The starting design is a 92-residue minibinder set against the copper chaperone PCu(A)C from Saliniradius amylolyticus, on a surface made of loops and neighboring strand residues.

Target sequence: MPVLAQAAVSSSEARIRLLPPGVPNTAAYVTVLNSGEKDITIVGAQSDVAERVELHNHVMDDGMMSMQKQDEIPLPAGSEVRFQPGGYHIMLFDLKAPLSANTPVSIRLLLDNGQSLMFSAKPQKPQSEHHH

Starting binder sequence: SDEEVRELAKEIVEALYGVPIRYLRERPNRFEAFLDDPDDGDGRLVLYSFELRREDGLYVIYIRRVGSPPERRRRISFDYDEYERLLRRSRR

Predicted structure:
């Protein structure tokens, strides 16, 4: 019998902010697809590069809540959840060492079905949208 | 450029506090934001001022709760030239 892979839940566009050495925290983003037929919930995150990893969301309206930790993020069957600036993000607190531009960061999302989704986040310069 | 450094400073602040940011009263080297006070807040947002200065080849972000004594401000510094060199080494 072949061993079934975790094909129903997948990731793409995984990236992590590369900030100057000495900055103790950063954020990561990823797109997660549930291509299966069962609803799944993301219930946590882990990474060996940080002391604490949390799922967060923030409100784009008027800054009423400065930080909103998420214990759970629904990932319904056939749906996609995007972690992106201004929305869901993965906060990495107290980095154990400075990140390297050439070293992808392994991140694990914990699922309520007892499985996890592992992906490698590419360190990237934060994008500046600044202009006139 | 100065604009790029200011945007990086905002990214650093967001990483330090892990907060959504709506910046107020922006100037080239200063901006403000309401943040949850990590030290002794009661869950209410507090106004912080961030001042970006260049000192001895580094940039320094001075962080202060508005209304507090200036000597209680915090600082974090970064070497922008080193950071840019780090980014260049990652390109192929």
């Amino acid at each position: 019998m072949p061993v079934l892979a975790q094909a129903a839940v997948s990731s793409s566009e995984a990236r992590i902010r590369l900030l100057p050495p000495g900055v103790p925290n950063t954020a990561a983003y990823v797109t997660v697809l549930n291509s299966g037929e069962k609803d799944i919930t993301i219930v946590g995150a882990q990474s060996d590069v940080a002391e604490r990893v949390e799922l967060h969301n923030h409100v784009m309206d008027d800054g009423m809540m400065s930080m909103q930790k998420q214990d759970e993020i629904p990932l319904p069957a056939g749906s996609e959840v995007r972690f992106q600036p201004g929305g869901y993000h993965i906060m990495l607190f107290d980095l154990k060492a400075p990140l390297s531009a050439n070293t992808p960061v392994s991140i694990r999302l914990l699922l309520d079905n007892g499985q996890s989704l592992m992906f490698s986040a590419k360190p990237q310069k934060p994008q500046s949208e600044h202009h006139h | 450029s100065d604009e790029e450094v200011r945007e990086l400073a905002k990214e650093i602040v967001e990483a330090l506090y892990g907060v959504p940011i709506r910046y107020l009263r922006e100037r080239p080297n200063r901006f403000e934001a309401f943040l949850d006070d990590p030290d002794d807040g009661d869950g209410r947002l507090v106004l912080y001022s961030f001042e970006l200065r260049r000192e001895d080849g580094l940039y320094v972000i001075y962080i202060r709760r508005v209304g507090s004594p200036p000597e209680r401000r915090r600082r974090i510094s970064f070497d922008y030239d080193e950071y840019e060199r780090l980014l260049r080494r990652s390109r192929r």

Binder Leu8, Ile12, Phe78 and Tyr83 gather around Pro20 in the target's Leu18–Pro24 loop, and Tyr83 hydrogen-bonds to the backbone of target Leu18. On the binder's first helix, Glu11 and Glu14 form salt bridges with target Arg17. The second helix lies against target Ala101 and Lys125, while binder loops reach target His58, Met64 and Met65. All structures and binding effects described here are computed predictions, not measurements.

Each round modifies the best design so far, called the parent sequence. Round 1 tries R6K, L8M, R22M and E82N, and predicted affinity falls steeply. The variant cannot be placed reliably on the target. Of the original residues, only Leu8 makes a firm contact, against target Pro20; Arg22 merely grazes target Met60 and Gly63. Losing the leucine's fit is a plausible cause, but that swap is not tested alone.

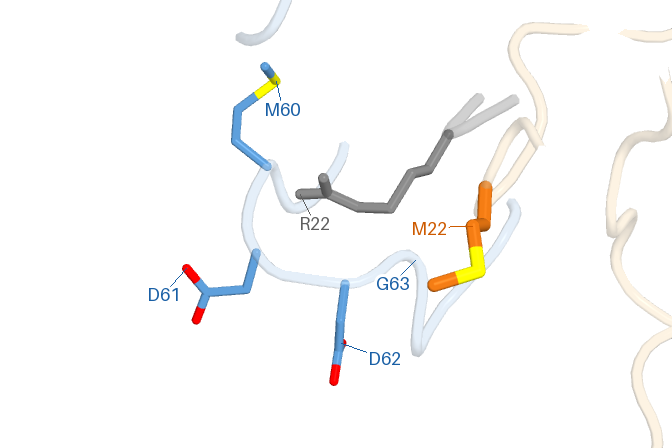
Close-up of R22M near target Met60 to Gly63, with the old side chain gray, the new one orange and target residues blue. These views use one predicted model apiece and draw its polar contacts as dashes; the text follows the consensus of the predictions, so the two can differ.

With E3D, S49V and S90R in round 2, predicted affinity is essentially unchanged, and the parent sequence stays. Binder Ser90 rests on target Ala101, whereas Arg90 only brushes target Asn102. Positions 3 and 49 have little or no contact before or after, which fits the flat result.

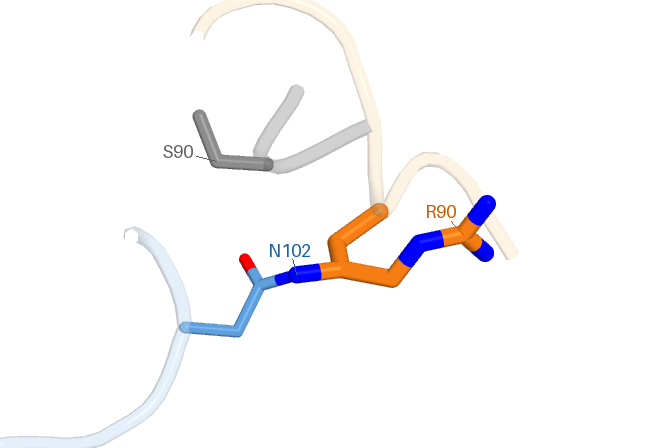
Close-up of S90R beside target Asn102.

Round 3 combines E11Q, E14D, P20A and F78V, a set computed to be unfavorable. Neutral Gln11 keeps a hydrogen bond to target Arg17 but gives up the charge pairing, while Asp14 retains its salt bridge. In the binder loop, Ala20 loses the proline's packing against target His58 and Met65. Val78 still reaches target Pro20, though with a smaller side chain. Several modest losses may be adding up.

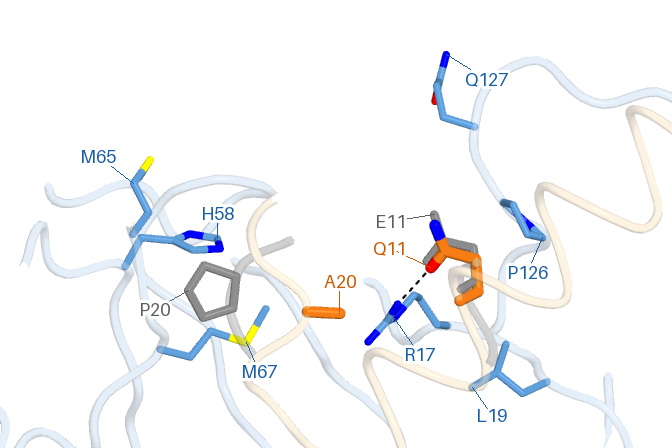
Close-up of binder swaps E11Q and P20A with target Arg17, His58, Met65 and Pro126.

A15R, R22F and Y83T follow in round 4, and predicted affinity falls sharply. No dependable bound arrangement emerges. Threonine is probably too short to copy Tyr83, which lies along target Leu18, Leu19 and Pro20 while bonding to the backbone. Arginine may also crowd the spot where binder Ala15 meets target Asn25.

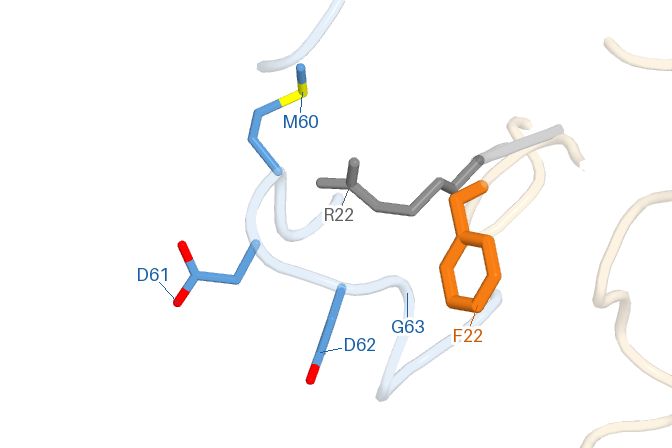
Close-up of R22F near target Met60, Asp61, Asp62 and Gly63.

In round 5, L8I, I12M, L45F and I76V are computed to be strongly unfavorable, and the binder's placement becomes uncertain. In the parent sequence, Leu8, Ile12 and Ile76 together cover target Pro20 and Val23, and Leu45 touches target Met64. Every replacement is hydrophobic, which suggests that side-chain shape matters here as well as nonpolar character.

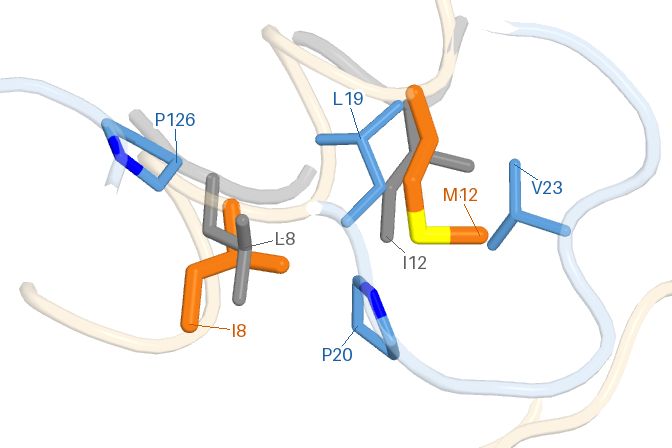
Close-up of I12M and L8I with target Leu19, Pro20 and Val23.

Round 6 makes E7Q, F78H and Y83F. Predicted affinity falls a long way, leaving no trustworthy complex to inspect. Phe83 lacks the hydroxyl that bonds to the backbone of target Leu18, and His78 puts a more polar ring where phenylalanine met target Pro20. Either could matter, as could the change to Glu7, which lies against target Ser128.

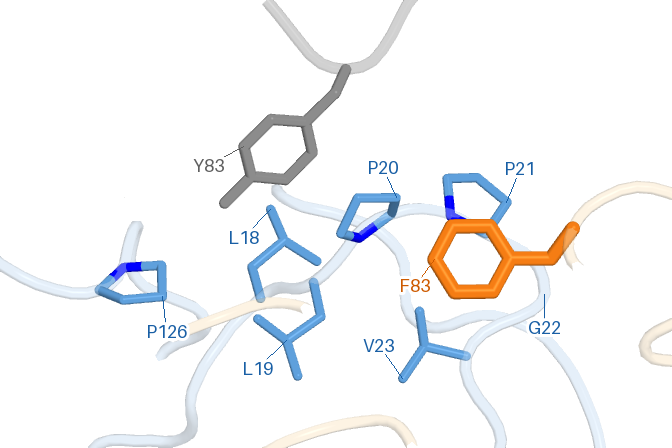
Close-up of Y83F along target Leu18 to Val23.

The round 7 swaps, L8M, I12Y and F78W, are computed to be highly unfavorable. All three positions touch target Pro20 in the parent sequence, and two now carry larger rings. Overfilling the space around that proline is a reasonable guess, although the variant's position is too uncertain to confirm it.

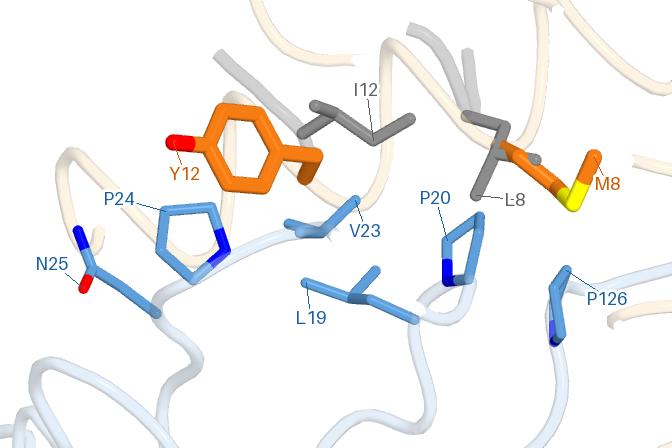
Close-up of I12Y and L8M with target Pro20, Val23 and Pro24.

Round 8 brings I21P, F34A, D36N and L86Q, and predicted affinity rises. Leu86 on the second helix had packed against target Leu18 and Ala101. Gln86 lies against target Ser100 and Ala101 and hydrogen-bonds to the Ala101 backbone, a natural role for an amide beside a loop. Binder Ala34 and Asn36 only skim target Met64 to Ser66, and binder Pro21 has no lasting contact.

Elsewhere, binder Glu11 and Gly18 gain backbone hydrogen bonds with target Arg17 and His58 respectively, and binder Arg22 settles on target Met64. The benefit may therefore come partly from a shift in how the binder sits. All four swaps enter the parent sequence.

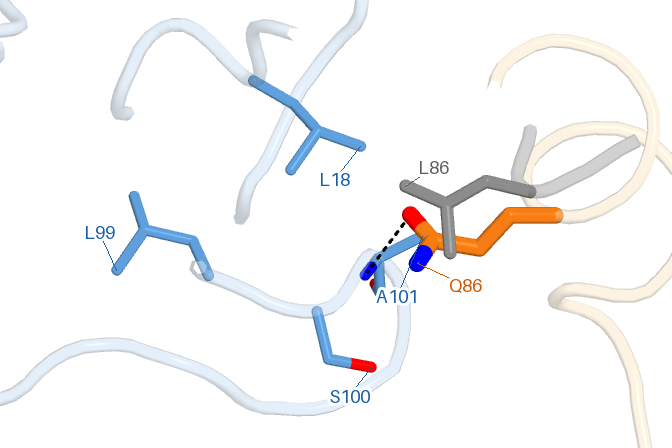
Close-up of L86Q with target Leu18, Leu99, Ser100 and Ala101.

E11W, P20Y and E84D, in round 9, leave predicted affinity about level and are not kept. Trp11 trades the glutamate's bonds to target Arg17 for packing against Arg17, Pro126 and Gln127. Tyr20 barely reaches target Met65, and the shorter Asp84 loses a salt bridge to target Lys125. The broad indole surface may offset these losses.

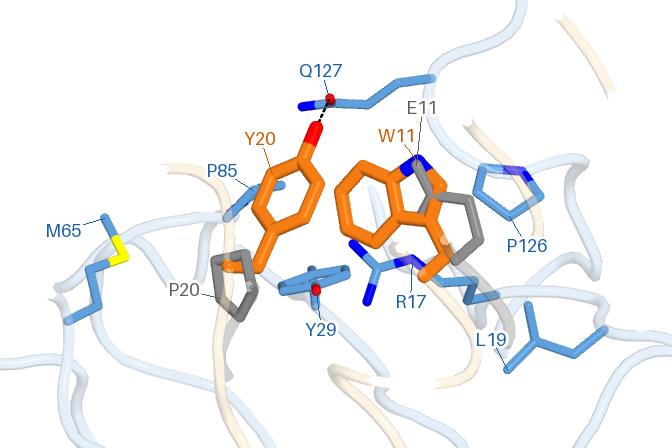
Close-up of binder swaps E11W and P20Y with target Arg17, Met65, Pro126 and Gln127.

Round 10 tests L16D, G18A, L35Q and R89A, and predicted affinity falls. Asp16 hydrogen-bonds to target Asn25 but abandons the leucine's packing on target Pro24. Ala18 touches target Met67 in place of the glycine's backbone bond to target His58, and binder Gln86 loses its hold on target Ala101. Positions 35 and 89 hardly engage the target, so the other swaps seem likelier causes.

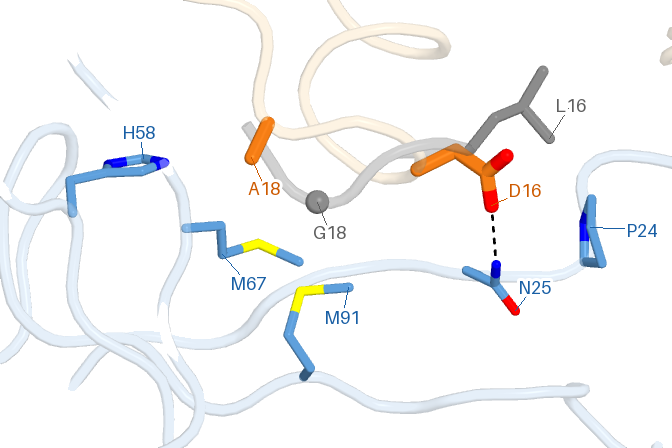
Close-up of G18A and L16D with target Pro24, Asn25, His58 and Met67.

For round 11 the swaps are L8F, I12G, Y83F and R89N, together computed to be very unfavorable. The binder finds no well-defined position. Gly12 removes the side chain that covered target Pro20 and Val23 and may loosen the helix, Phe8 adds bulk nearby, and Phe83 cannot make the tyrosine's hydrogen bond. Their effects cannot be separated.

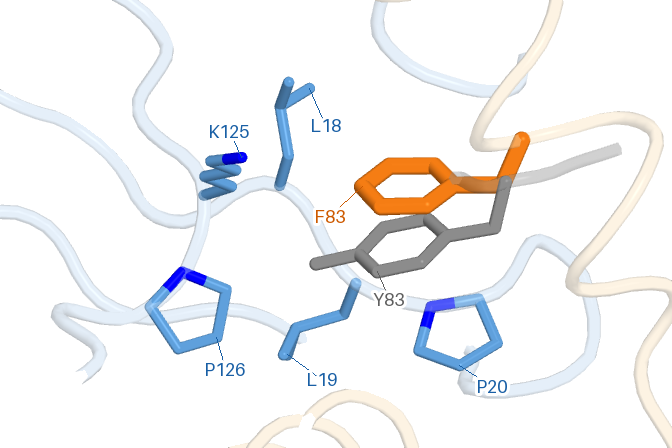
Close-up of Y83F with target Leu18, Leu19, Pro20 and Lys125.

When round 12 introduces I12Y, A34D and R92S, predicted affinity falls heavily, again without a reliable complex. Tyrosine may be too large for the place Ile12 fills against target Pro20 and Val23. Asp34 also puts a charge on a binder strand near nonpolar target Met64, while Arg92 had no steady contact to lose.

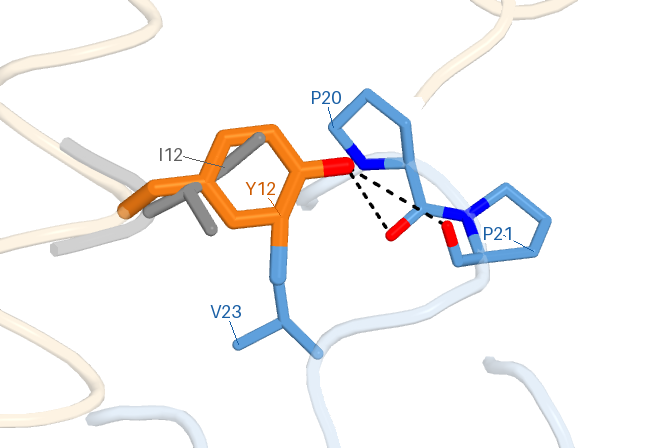
Close-up of I12Y with target Pro20, Pro21 and Val23.

Round 13, with E14S, L45F, L87V and R91M, is computed to be roughly neutral. Ser14 hydrogen-bonds to target Arg17, Phe45 extends the leucine's contact from target Met64 to Met65 and Ser66, and Val87 still meets target Lys125. However, binder Val19 leaves target Ser66 and Met67, and Glu11 loses its backbone bond with target Arg17. Gains and losses appear to cancel, and the parent sequence is retained.

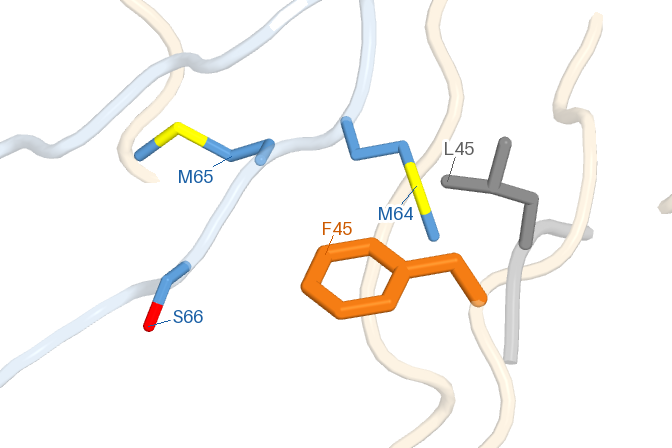
Close-up of L45F with target Met64, Met65 and Ser66.

A15W, V19Y, E84Q and L87Y make up round 14, where predicted affinity falls markedly. Trp15 keeps the alanine's backbone bond to target Asn25 and spreads over a patch including target Leu19, Met67, His89 and Met91. Yet Tyr19 loses the valine's packing on target His58, Ser66 and Met67, and binder Gly18 and Leu45 also disengage. Gln84 reduces the salt bridge with target Lys125 to a hydrogen bond. The large rings may prop the binder's loops away from the target, costing more than their new contacts return.

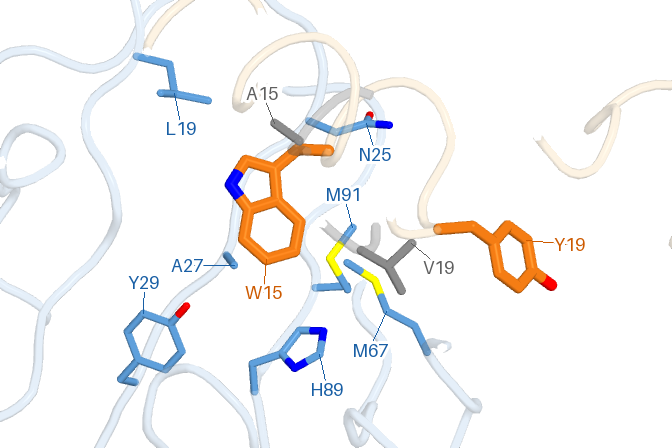
Close-up of A15W and V19Y with target Asn25, Met67, His89 and Met91.

Round 15 applies E14L, L16F and Q86I, and the combination is computed to be unfavorable. Leu14 leans on target Arg17, and Phe16 widens the contact at target Pro24 to include Val23 and Asn25. Ile86 touches target Pro21 but cannot make the glutamine's hydrogen bond to target Ala101. Binder Glu11 loses its backbone bond too, and Val19 leaves target Ser66 and Met67. The added nonpolar surface apparently fails to compensate.

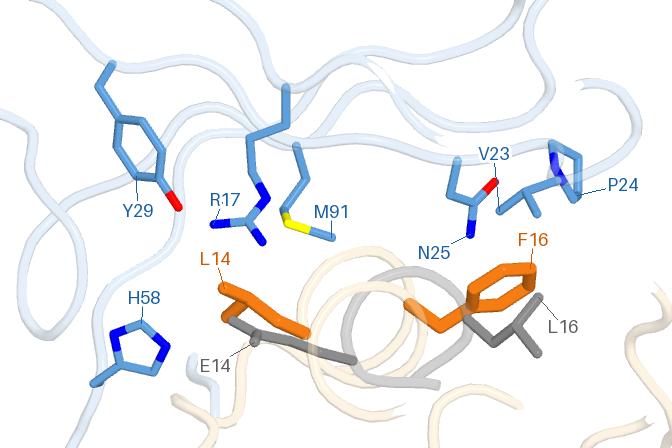
Close-up of L16F and E14L with target Arg17, Val23, Pro24 and Asn25.

With E11D, L16D, G18S and R22M in round 16, predicted affinity falls far below that of the parent sequence. Asp11 keeps the salt bridge to target Arg17 but not the backbone bond, and Asp16 again exchanges target Pro24 for Asn25. Ser18 touches target Met91 instead of bonding to His58, and Met22 gives up the arginine's packing on target Met64. The overlap with round 10 suggests that Leu16, Gly18 or both are worth preserving.

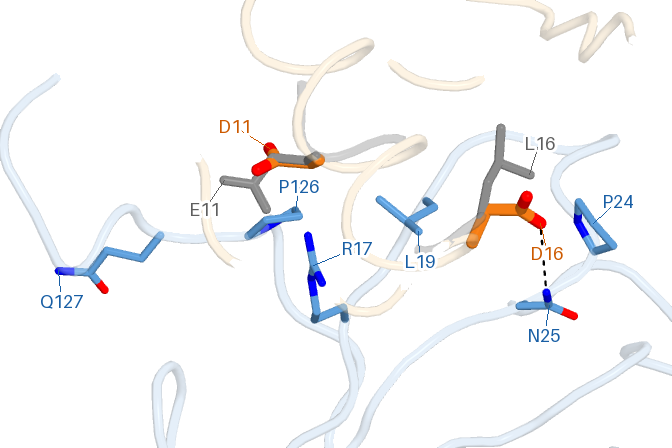
Close-up of E11D and L16D with target Arg17, Pro24, Asn25 and Pro126.

Round 17 tries D39E, L45P and S49H, which are computed to be favorable. Pro45 keeps the leucine's contact with target Met64, and positions 39 and 49 have no steady target contact before or after, so the swapped residues' own contacts do not explain the gain. Binder Asn36 does acquire a hydrogen bond to the backbone of target Met65, and Ile76 packs against target Val23 again. Proline may stiffen its loop in a helpful shape. All three swaps are carried forward.

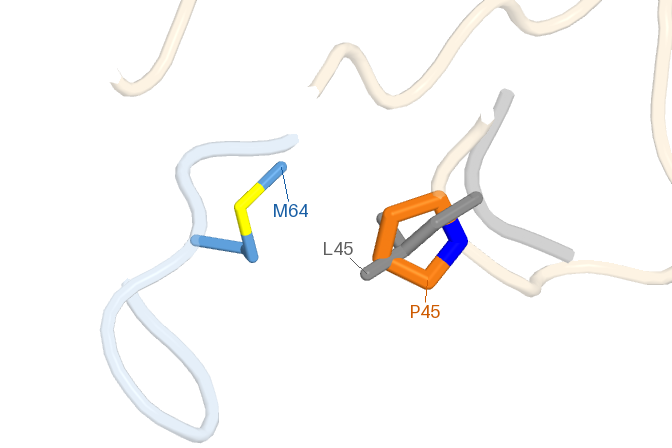
Close-up of L45P beside target Met64.

The round 17 design is the best overall, with predicted affinity far above the start and a confidently modelled interface. It carries I21P, F34A, D36N, D39E, L45P, S49H and L86Q.

Final binder sequence: SDEEVRELAKEIVEALYGVPPRYLRERPNRFEAALNDPEDGDGRPVLYHFELRREDGLYVIYIRRVGSPPERRRRISFDYDEYERQLRRSRR

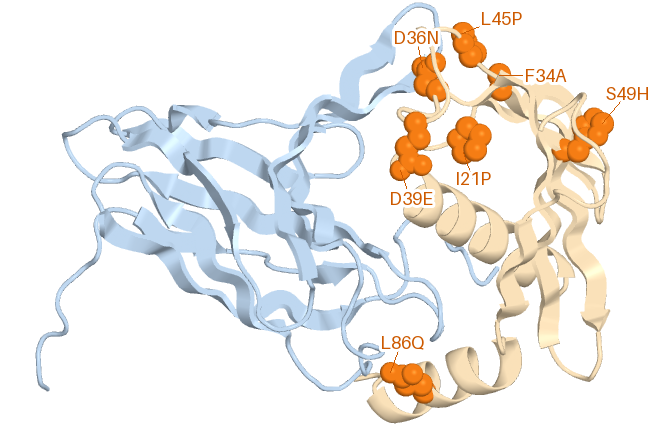
The whole final complex, with the target pale blue, the binder pale orange and side chains that differ from the start as orange spheres.

The predictions favor a binder that fits closely around the target's Leu18–Pro24 loop. Binder Leu8, Ile12 and Phe78 supply nonpolar packing at target Pro20, Ile76 and Leu16 cover target Val23 and Pro24, and Tyr83 offers both a ring and a hydroxyl for the target backbone. Every variant altering binder position 8, 12 or 83 loses its reliable placement, although always alongside other swaps, so even conservative changes there look risky.

Around this center, the predictions favor hydrogen bonds involving backbone: binder Gln86 with target Ala101, Asn36 with target Met65, and small Ala15 and Gly18 with target Asn25 and His58. Binder Val19, Pro20, Arg22, Ala34 and Pro45 line the target's methionine-rich Met64–Met67 strand. Glutamates at binder positions 11 and 84 suit target Arg17 and Lys125, though a variant with Trp11 does about as well without either salt bridge. Changes to avoid, judging from the combinations tried, are extra bulk around target Pro20, large rings at binder positions 15 and 19 together, aspartate at 16 paired with loss of Gly18, and new nonpolar contact gained at the expense of those backbone bonds.